# Nanobody replacements at a GIY-YIG domain surface

The binder covers a mostly helical surface of a GIY-YIG domain-containing protein from Candidatus Nealsonbacteria bacterium CG02_land_8_20_14_3_00_37_10. Acidic side chains surround an isoleucine there, beside a polar stretch at the end of the chain. The binder is a 124-residue nanobody that makes most of its contacts through CDR3, its third binding loop. All structures and outcomes here are computed: a prediction, not an assay, judges each mutant.

Target sequence: MTNWYNFSEDLNLVPSTEGVYLLADTYHNVAYAGRADDLRKRLSEHPDPQNSCLRRKNIEYFAFEENSNSESRETELIDKYDPECNRT

Starting nanobody: QVQLQESGGGLVQAGGSLRLSCAASGRTSSIYSMGWFRQAPGKEREFVAAINWNDGSTYDADSVKGRFAISRDNAKNTVYLQMNSLKPEDTAVYYCAAIRTVKGRLYVGSVDYWGQGTQVTVSS

Numbering is sequential along each chain and follows no antibody scheme. Every replacement is in the binder, and each mutant is built on the running best, initially the starting nanobody.

## V108K+G109Q+D112R

In CDR3, V108 and G109 form backbone hydrogen bonds with target N86. V108 also rests on target T88, G109 bonds to target N51, and D112 lies near the like-charged target E74. The mutant is a far poorer predicted binder, with no reliable placement on the target. Larger side chains may disrupt the backbone pairing, but the three effects cannot be separated.

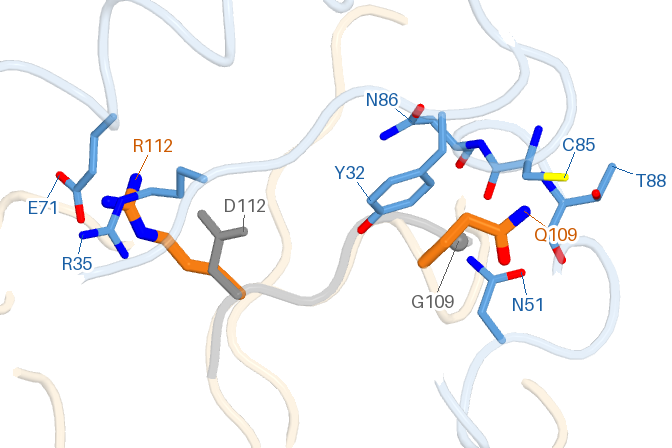
G109Q and D112R are overlaid on the earlier pose, with old side chains gray, new ones orange, and target Y32, R35, N51, E71 and N86 blue. Only one of the repeated predictions is pictured each time, with dashes for its possible hydrogen bonds; the description keeps to bonds found in a majority of the models.

## V108P

Proline replaces the valine that pairs with the backbone of target N86 and touches target T88. It comes out far behind in the prediction, and no convincing complex forms. Proline lacks an amide hydrogen and restricts the backbone, so it probably distorts this part of CDR3.

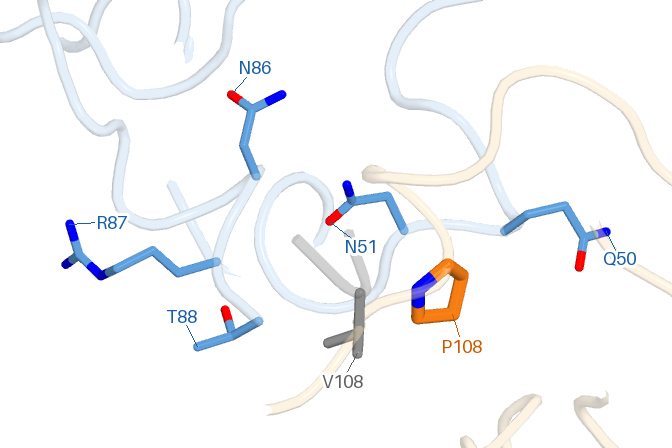
V108P is superimposed on the earlier pose near target N86, R87 and T88.

## G109A

This replacement adds a methyl group where the binder's backbone bonds to target N51 and N86. It is computed to be strongly unfavorable. The binding geometry becomes uncertain, suggesting that the loop needs glycine's small size or unusual backbone angles.

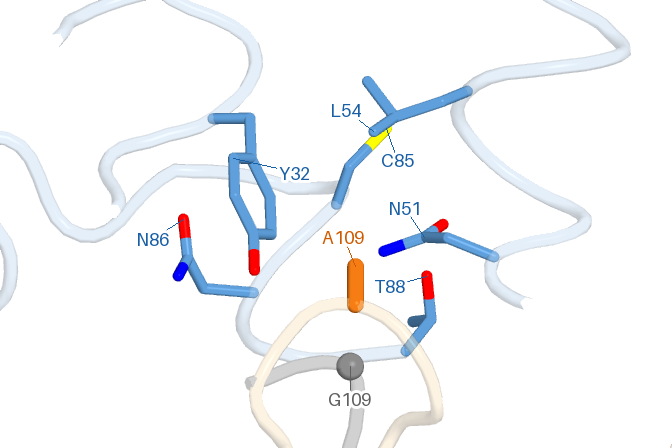
G109A appears on the earlier pose among target Y32, N51, C85 and N86.

## R105E

The charge is reversed at CDR3's R105, which forms a salt bridge with target D82 while lying against the positive target R87. The mutant underperforms badly in silico and finds no dependable pose. Repulsion from target D82 plausibly outweighs any attraction to target R87.

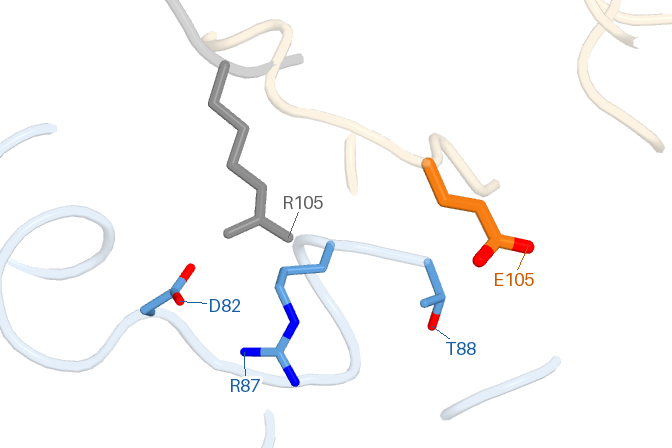
R105E is laid over the earlier pose beside target D82, R87 and T88.

## Y32F

Binder Y32, in CDR1, hydrogen bonds to target E71, and phenylalanine keeps its ring without the hydroxyl. The result is a much poorer predicted binder with no trustworthy placement. The hydroxyl may help anchor CDR1, at least in this version of the nanobody.

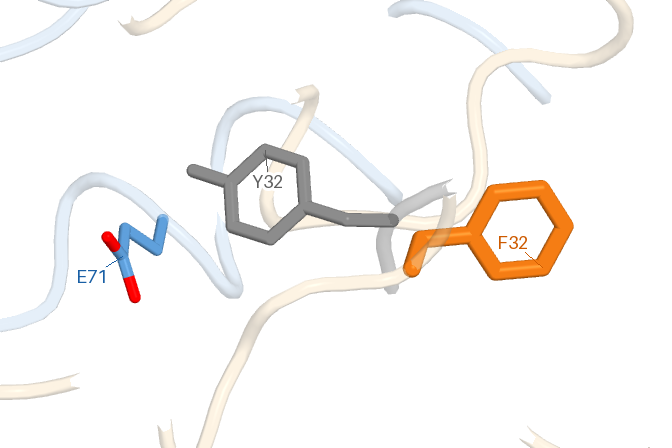
Binder Y32F is shown on the earlier pose with target E71.

## R100K+V102T+R105G

In CDR3, R100 forms a salt bridge with target E74 and hydrogen bonds to target T75 and the backbone of target E71. V102 sits against target T75, I78 and D79, and R105 pairs with target D82. Together the replacements fall far behind in the prediction, leaving the complex unresolved. A lost salt bridge and a more polar neighbor for target I78 could both contribute, though neither is isolated.

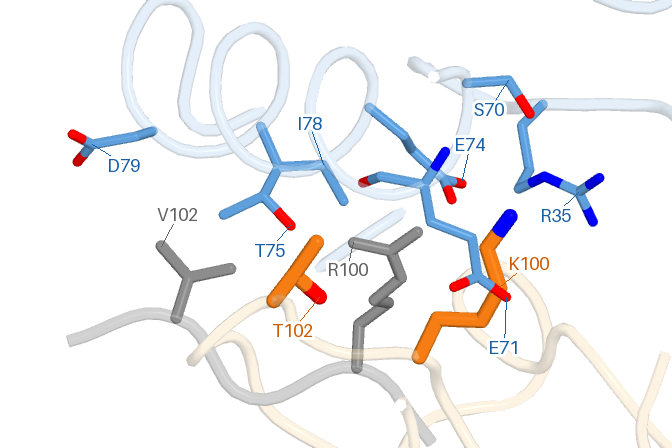
R100K and V102T are overlaid on the earlier pose by target E71, E74, T75, I78 and D79.

## I31L

I31 in CDR1 leans on target E71, and leucine moves its branch point one carbon outward. This mutant outperforms the starting nanobody in silico and becomes the running best. L31 keeps the contact, and binder Y32 now also packs against target E71. The altered shape likely lets CDR1 settle more closely around that glutamate.

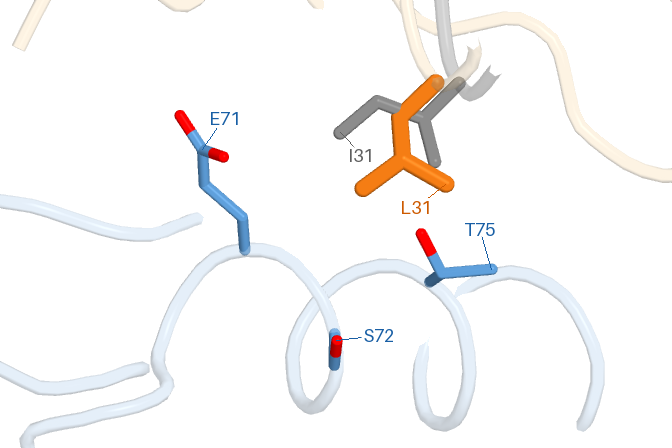
I31L is shown with target E71, S72 and T75.

## V108I

Isoleucine adds one carbon to V108, which contacts target T88 and the backbone of target N86. The prediction is essentially level, so the running best stays as it is. I108 still touches target T88 but lacks the backbone bond. That bond thus seems dispensable, which points to loop distortion as proline's likelier problem.

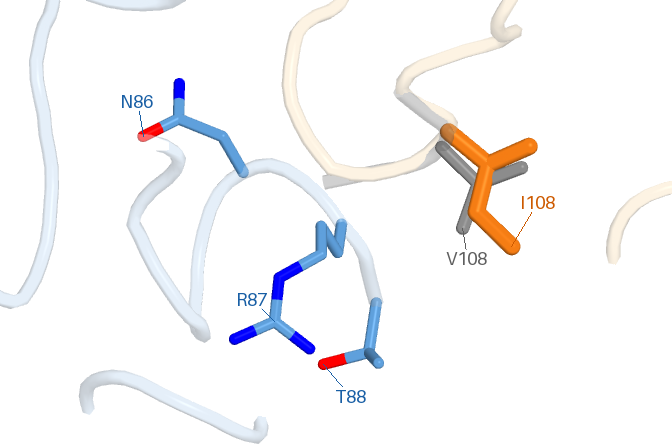
V108I is shown beside target N86, R87 and T88.

## Y107Q

Y107 in CDR3 lies across target I78, N86 and R87 and hydrogen bonds to target D82. Glutamine here is computed to be highly unfavorable, and no credible pose emerges. It can form hydrogen bonds but presumably cannot replace the ring's broad packing surface.

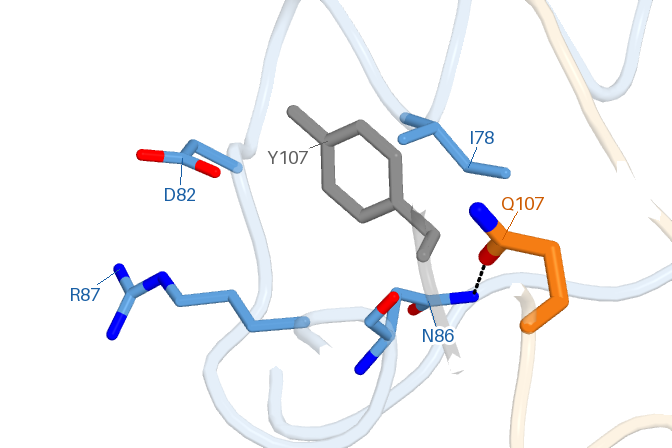
Y107Q is drawn with target I78, D82, N86 and R87.

## Y107D+V108P+G109R

All three original residues contact target N86. Y107 also bonds to target D82, and in the running best the G109 backbone bonds to target Y32 and N51. The mutant is a far poorer predicted binder and has no settled position. This fits the earlier single replacements, which are costly at each of these sites and include V108P itself.

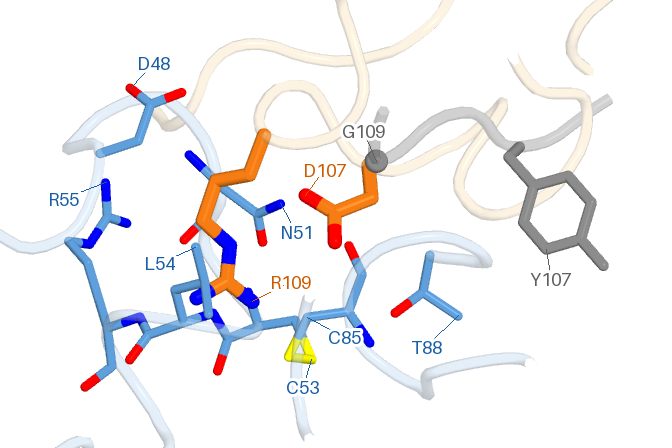
G109R and Y107D are placed on the earlier pose, with target N51, L54, R55, C85 and T88.

## R100Y+S110D+V111F

R100 now reaches target E71, E74, T75 and I78. Further along CDR3, S110 hydrogen bonds to target N86, and V111 only grazes target Y32. The combination underperforms by a wide margin in silico, without a reliable complex. Removing a positive charge and adding a negative one probably suits this acidic surface poorly, although added bulk may also matter.

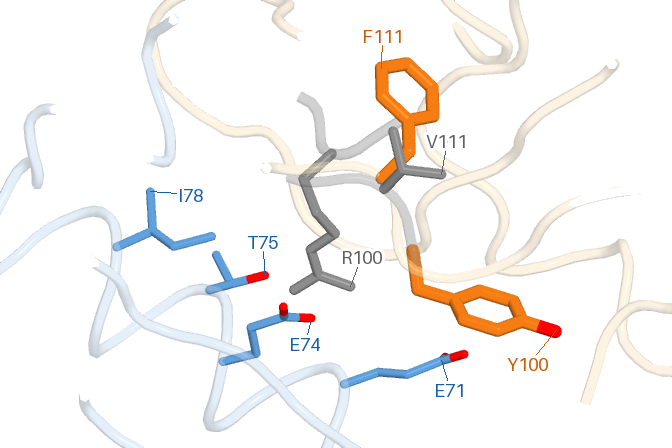
R100Y and V111F are superimposed on the earlier pose, with target E71, E74, T75 and I78.

## L31I+K103L+S110E

L31, against target E71, reverts to isoleucine. The other replacements alter K103, which forms a salt bridge with target D79, and S110, a partner of target N86. The mutant comes out far behind in the prediction, and its placement is uncertain. The shift toward negative charge is a plausible cause, but no single replacement can be blamed.

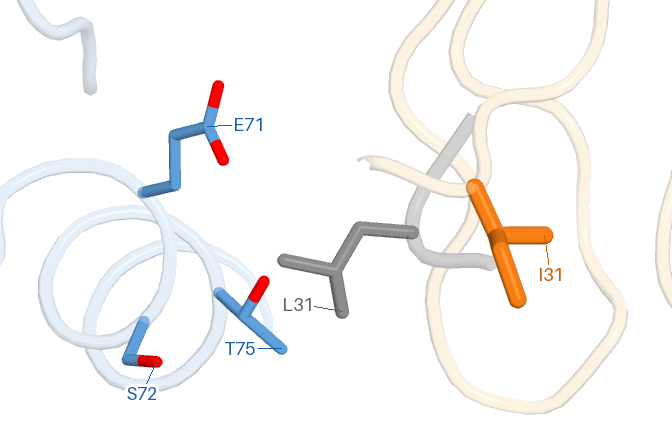
L31I appears on the earlier pose near target E71, S72 and T75.

## D55G+R100K+V108I

D55 in CDR2 has no lasting target contact, R100 pairs with target E74, and V108 meets target N86 and T88. This mutant is a better predicted binder, and all three replacements join I31L in the running best.

K100 keeps the salt bridge, the hydrogen bonds to target E71 and T75, and the packing on target I78. I108 touches target T88 without the backbone bond, and G55 makes no steady contact. Around target E71, binder T28 gains a hydrogen bond and packing, while binder R27 loses a salt bridge and L31 its packing. Since V108I alone is neutral, the gain may involve lysine's fit or the removal of an acid, but neither is tested separately.

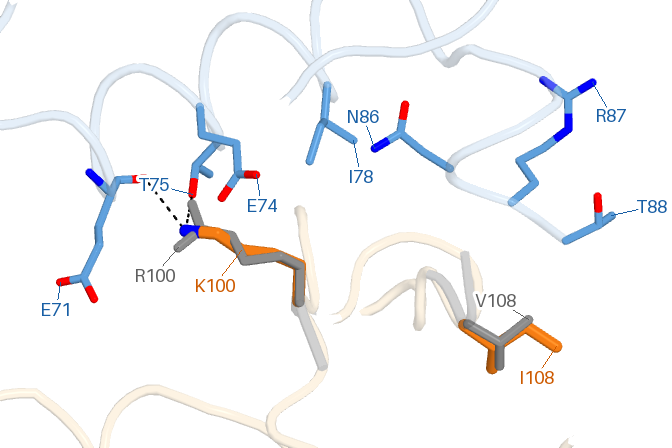
R100K and V108I are shown with target E71, E74, T75, I78, N86 and T88.

## Y107G

Glycine removes the side chain that covers target I78, N86 and R87 and bonds to target D82. The change is computed to be very unfavorable, with no dependable pose. As with glutamine, the missing ring is the likely cause.

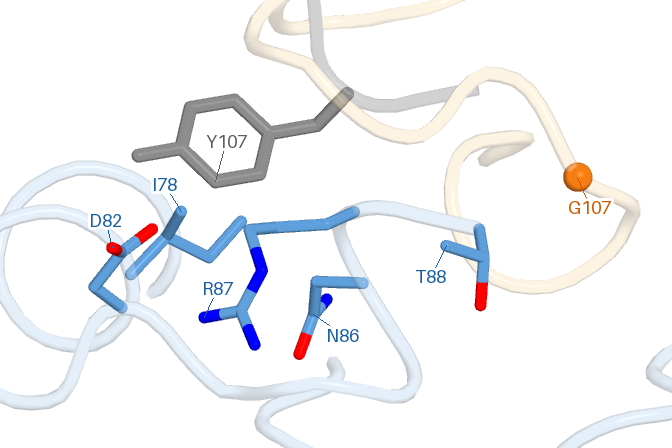
Y107G is overlaid on the earlier pose among target I78, D82, N86 and R87.

## N54S

Serine shortens N54, a CDR2 residue with no persistent target contact. The mutant comes out ahead in the prediction and becomes the running best. S54 makes no steady contact either, but CDR1 shifts: L31 packs against target E71 and T75, while binder T28 loses its contacts with target E71 and binder Y32 loses its hydrogen bond there. The contacts do not clearly explain the gain, which may be indirect.

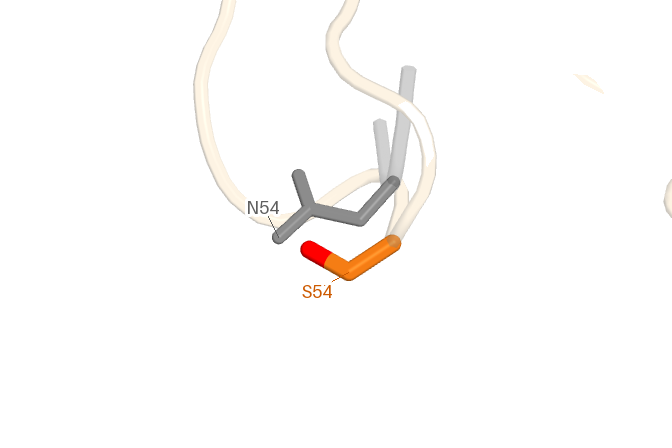
N54S is shown with no target residue close enough to draw.

## D112H

D112 in CDR3 rests on target R35, close to the like charge of target E74. Histidine underperforms heavily in silico and is not kept. H112 still touches target R35, while binder S110 loses its packing against target N86. Aspartate may suit the positive target R35 or support the loop's shape, despite the nearby acid.

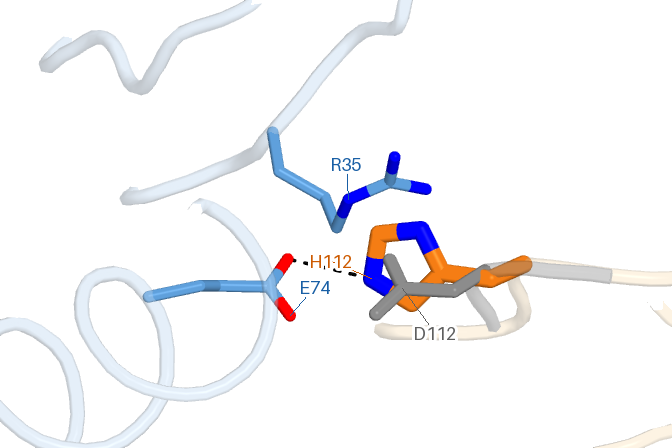
D112H is shown with target R35 and E74.

## Y107E

Glutamate replaces the tyrosine that spans target I78, N86 and R87 and bonds to target D82. It gives a much poorer predicted binder with no convincing placement. Loss of the ring would explain every replacement at this position, and repulsion from target D82 may add to the cost here.

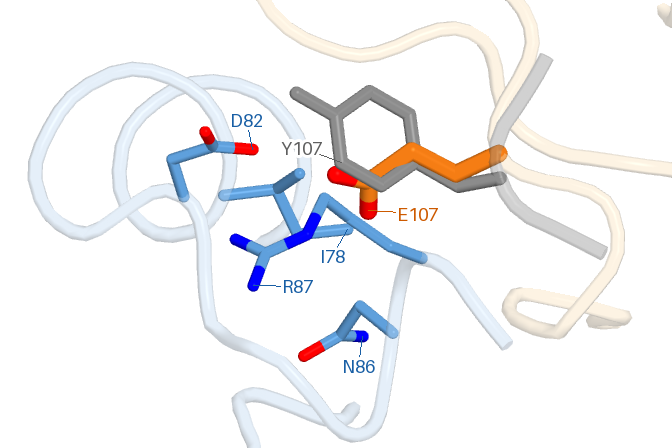
Y107E is laid over the earlier pose beside target I78, D82, N86 and R87.

## I31L+N54S+D55G+R100K+V108I

The overall best carries these five replacements. It is a far better predicted binder than the starting nanobody, and its interface is modelled with confidence.

Final nanobody: QVQLQESGGGLVQAGGSLRLSCAASGRTSSLYSMGWFRQAPGKEREFVAAINWSGGSTYDADSVKGRFAISRDNAKNTVYLQMNSLKPEDTAVYYCAAIKTVKGRLYIGSVDYWGQGTQVTVSS

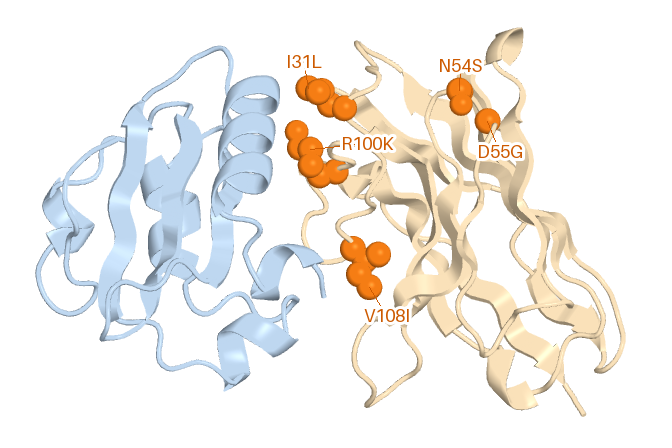
The whole final complex shows the target in pale blue and the binder in pale orange, with side chains that differ from the start as orange spheres.

## What this target wants from a binder

The predictions favor a CDR3 that meets the target's acids with positive side chains: K100 at target E74, K103 at target D79 and R105 at target D82. Of these, only position 105 is tested alone. Binder V102 and Y107 cover target I78, and no tested replacement stands in for the tyrosine. Beside target N86, the favored pattern is valine or isoleucine at binder position 108, glycine at 109 and a hydrogen-bonding serine at 110, though the serine is changed only in combinations.

In CDR1, the predictions prefer leucine at 31 and tyrosine at 32 against target E71, even though the final tyrosine contributes packing without its hydrogen bond. Small CDR2 residues at 54 and 55 accompany predicted gains without steady contact. Framework E44 and R45 reach target R55 and Q50, and binder Y113 bonds to target E71, but these positions remain untested.

The predictions argue against proline at binder position 108, any side chain at 109, loss of the ring at 107 and new acids along the CDR3 contact face. They also favor keeping D112, so a nearby like charge is not by itself a reason to replace a residue.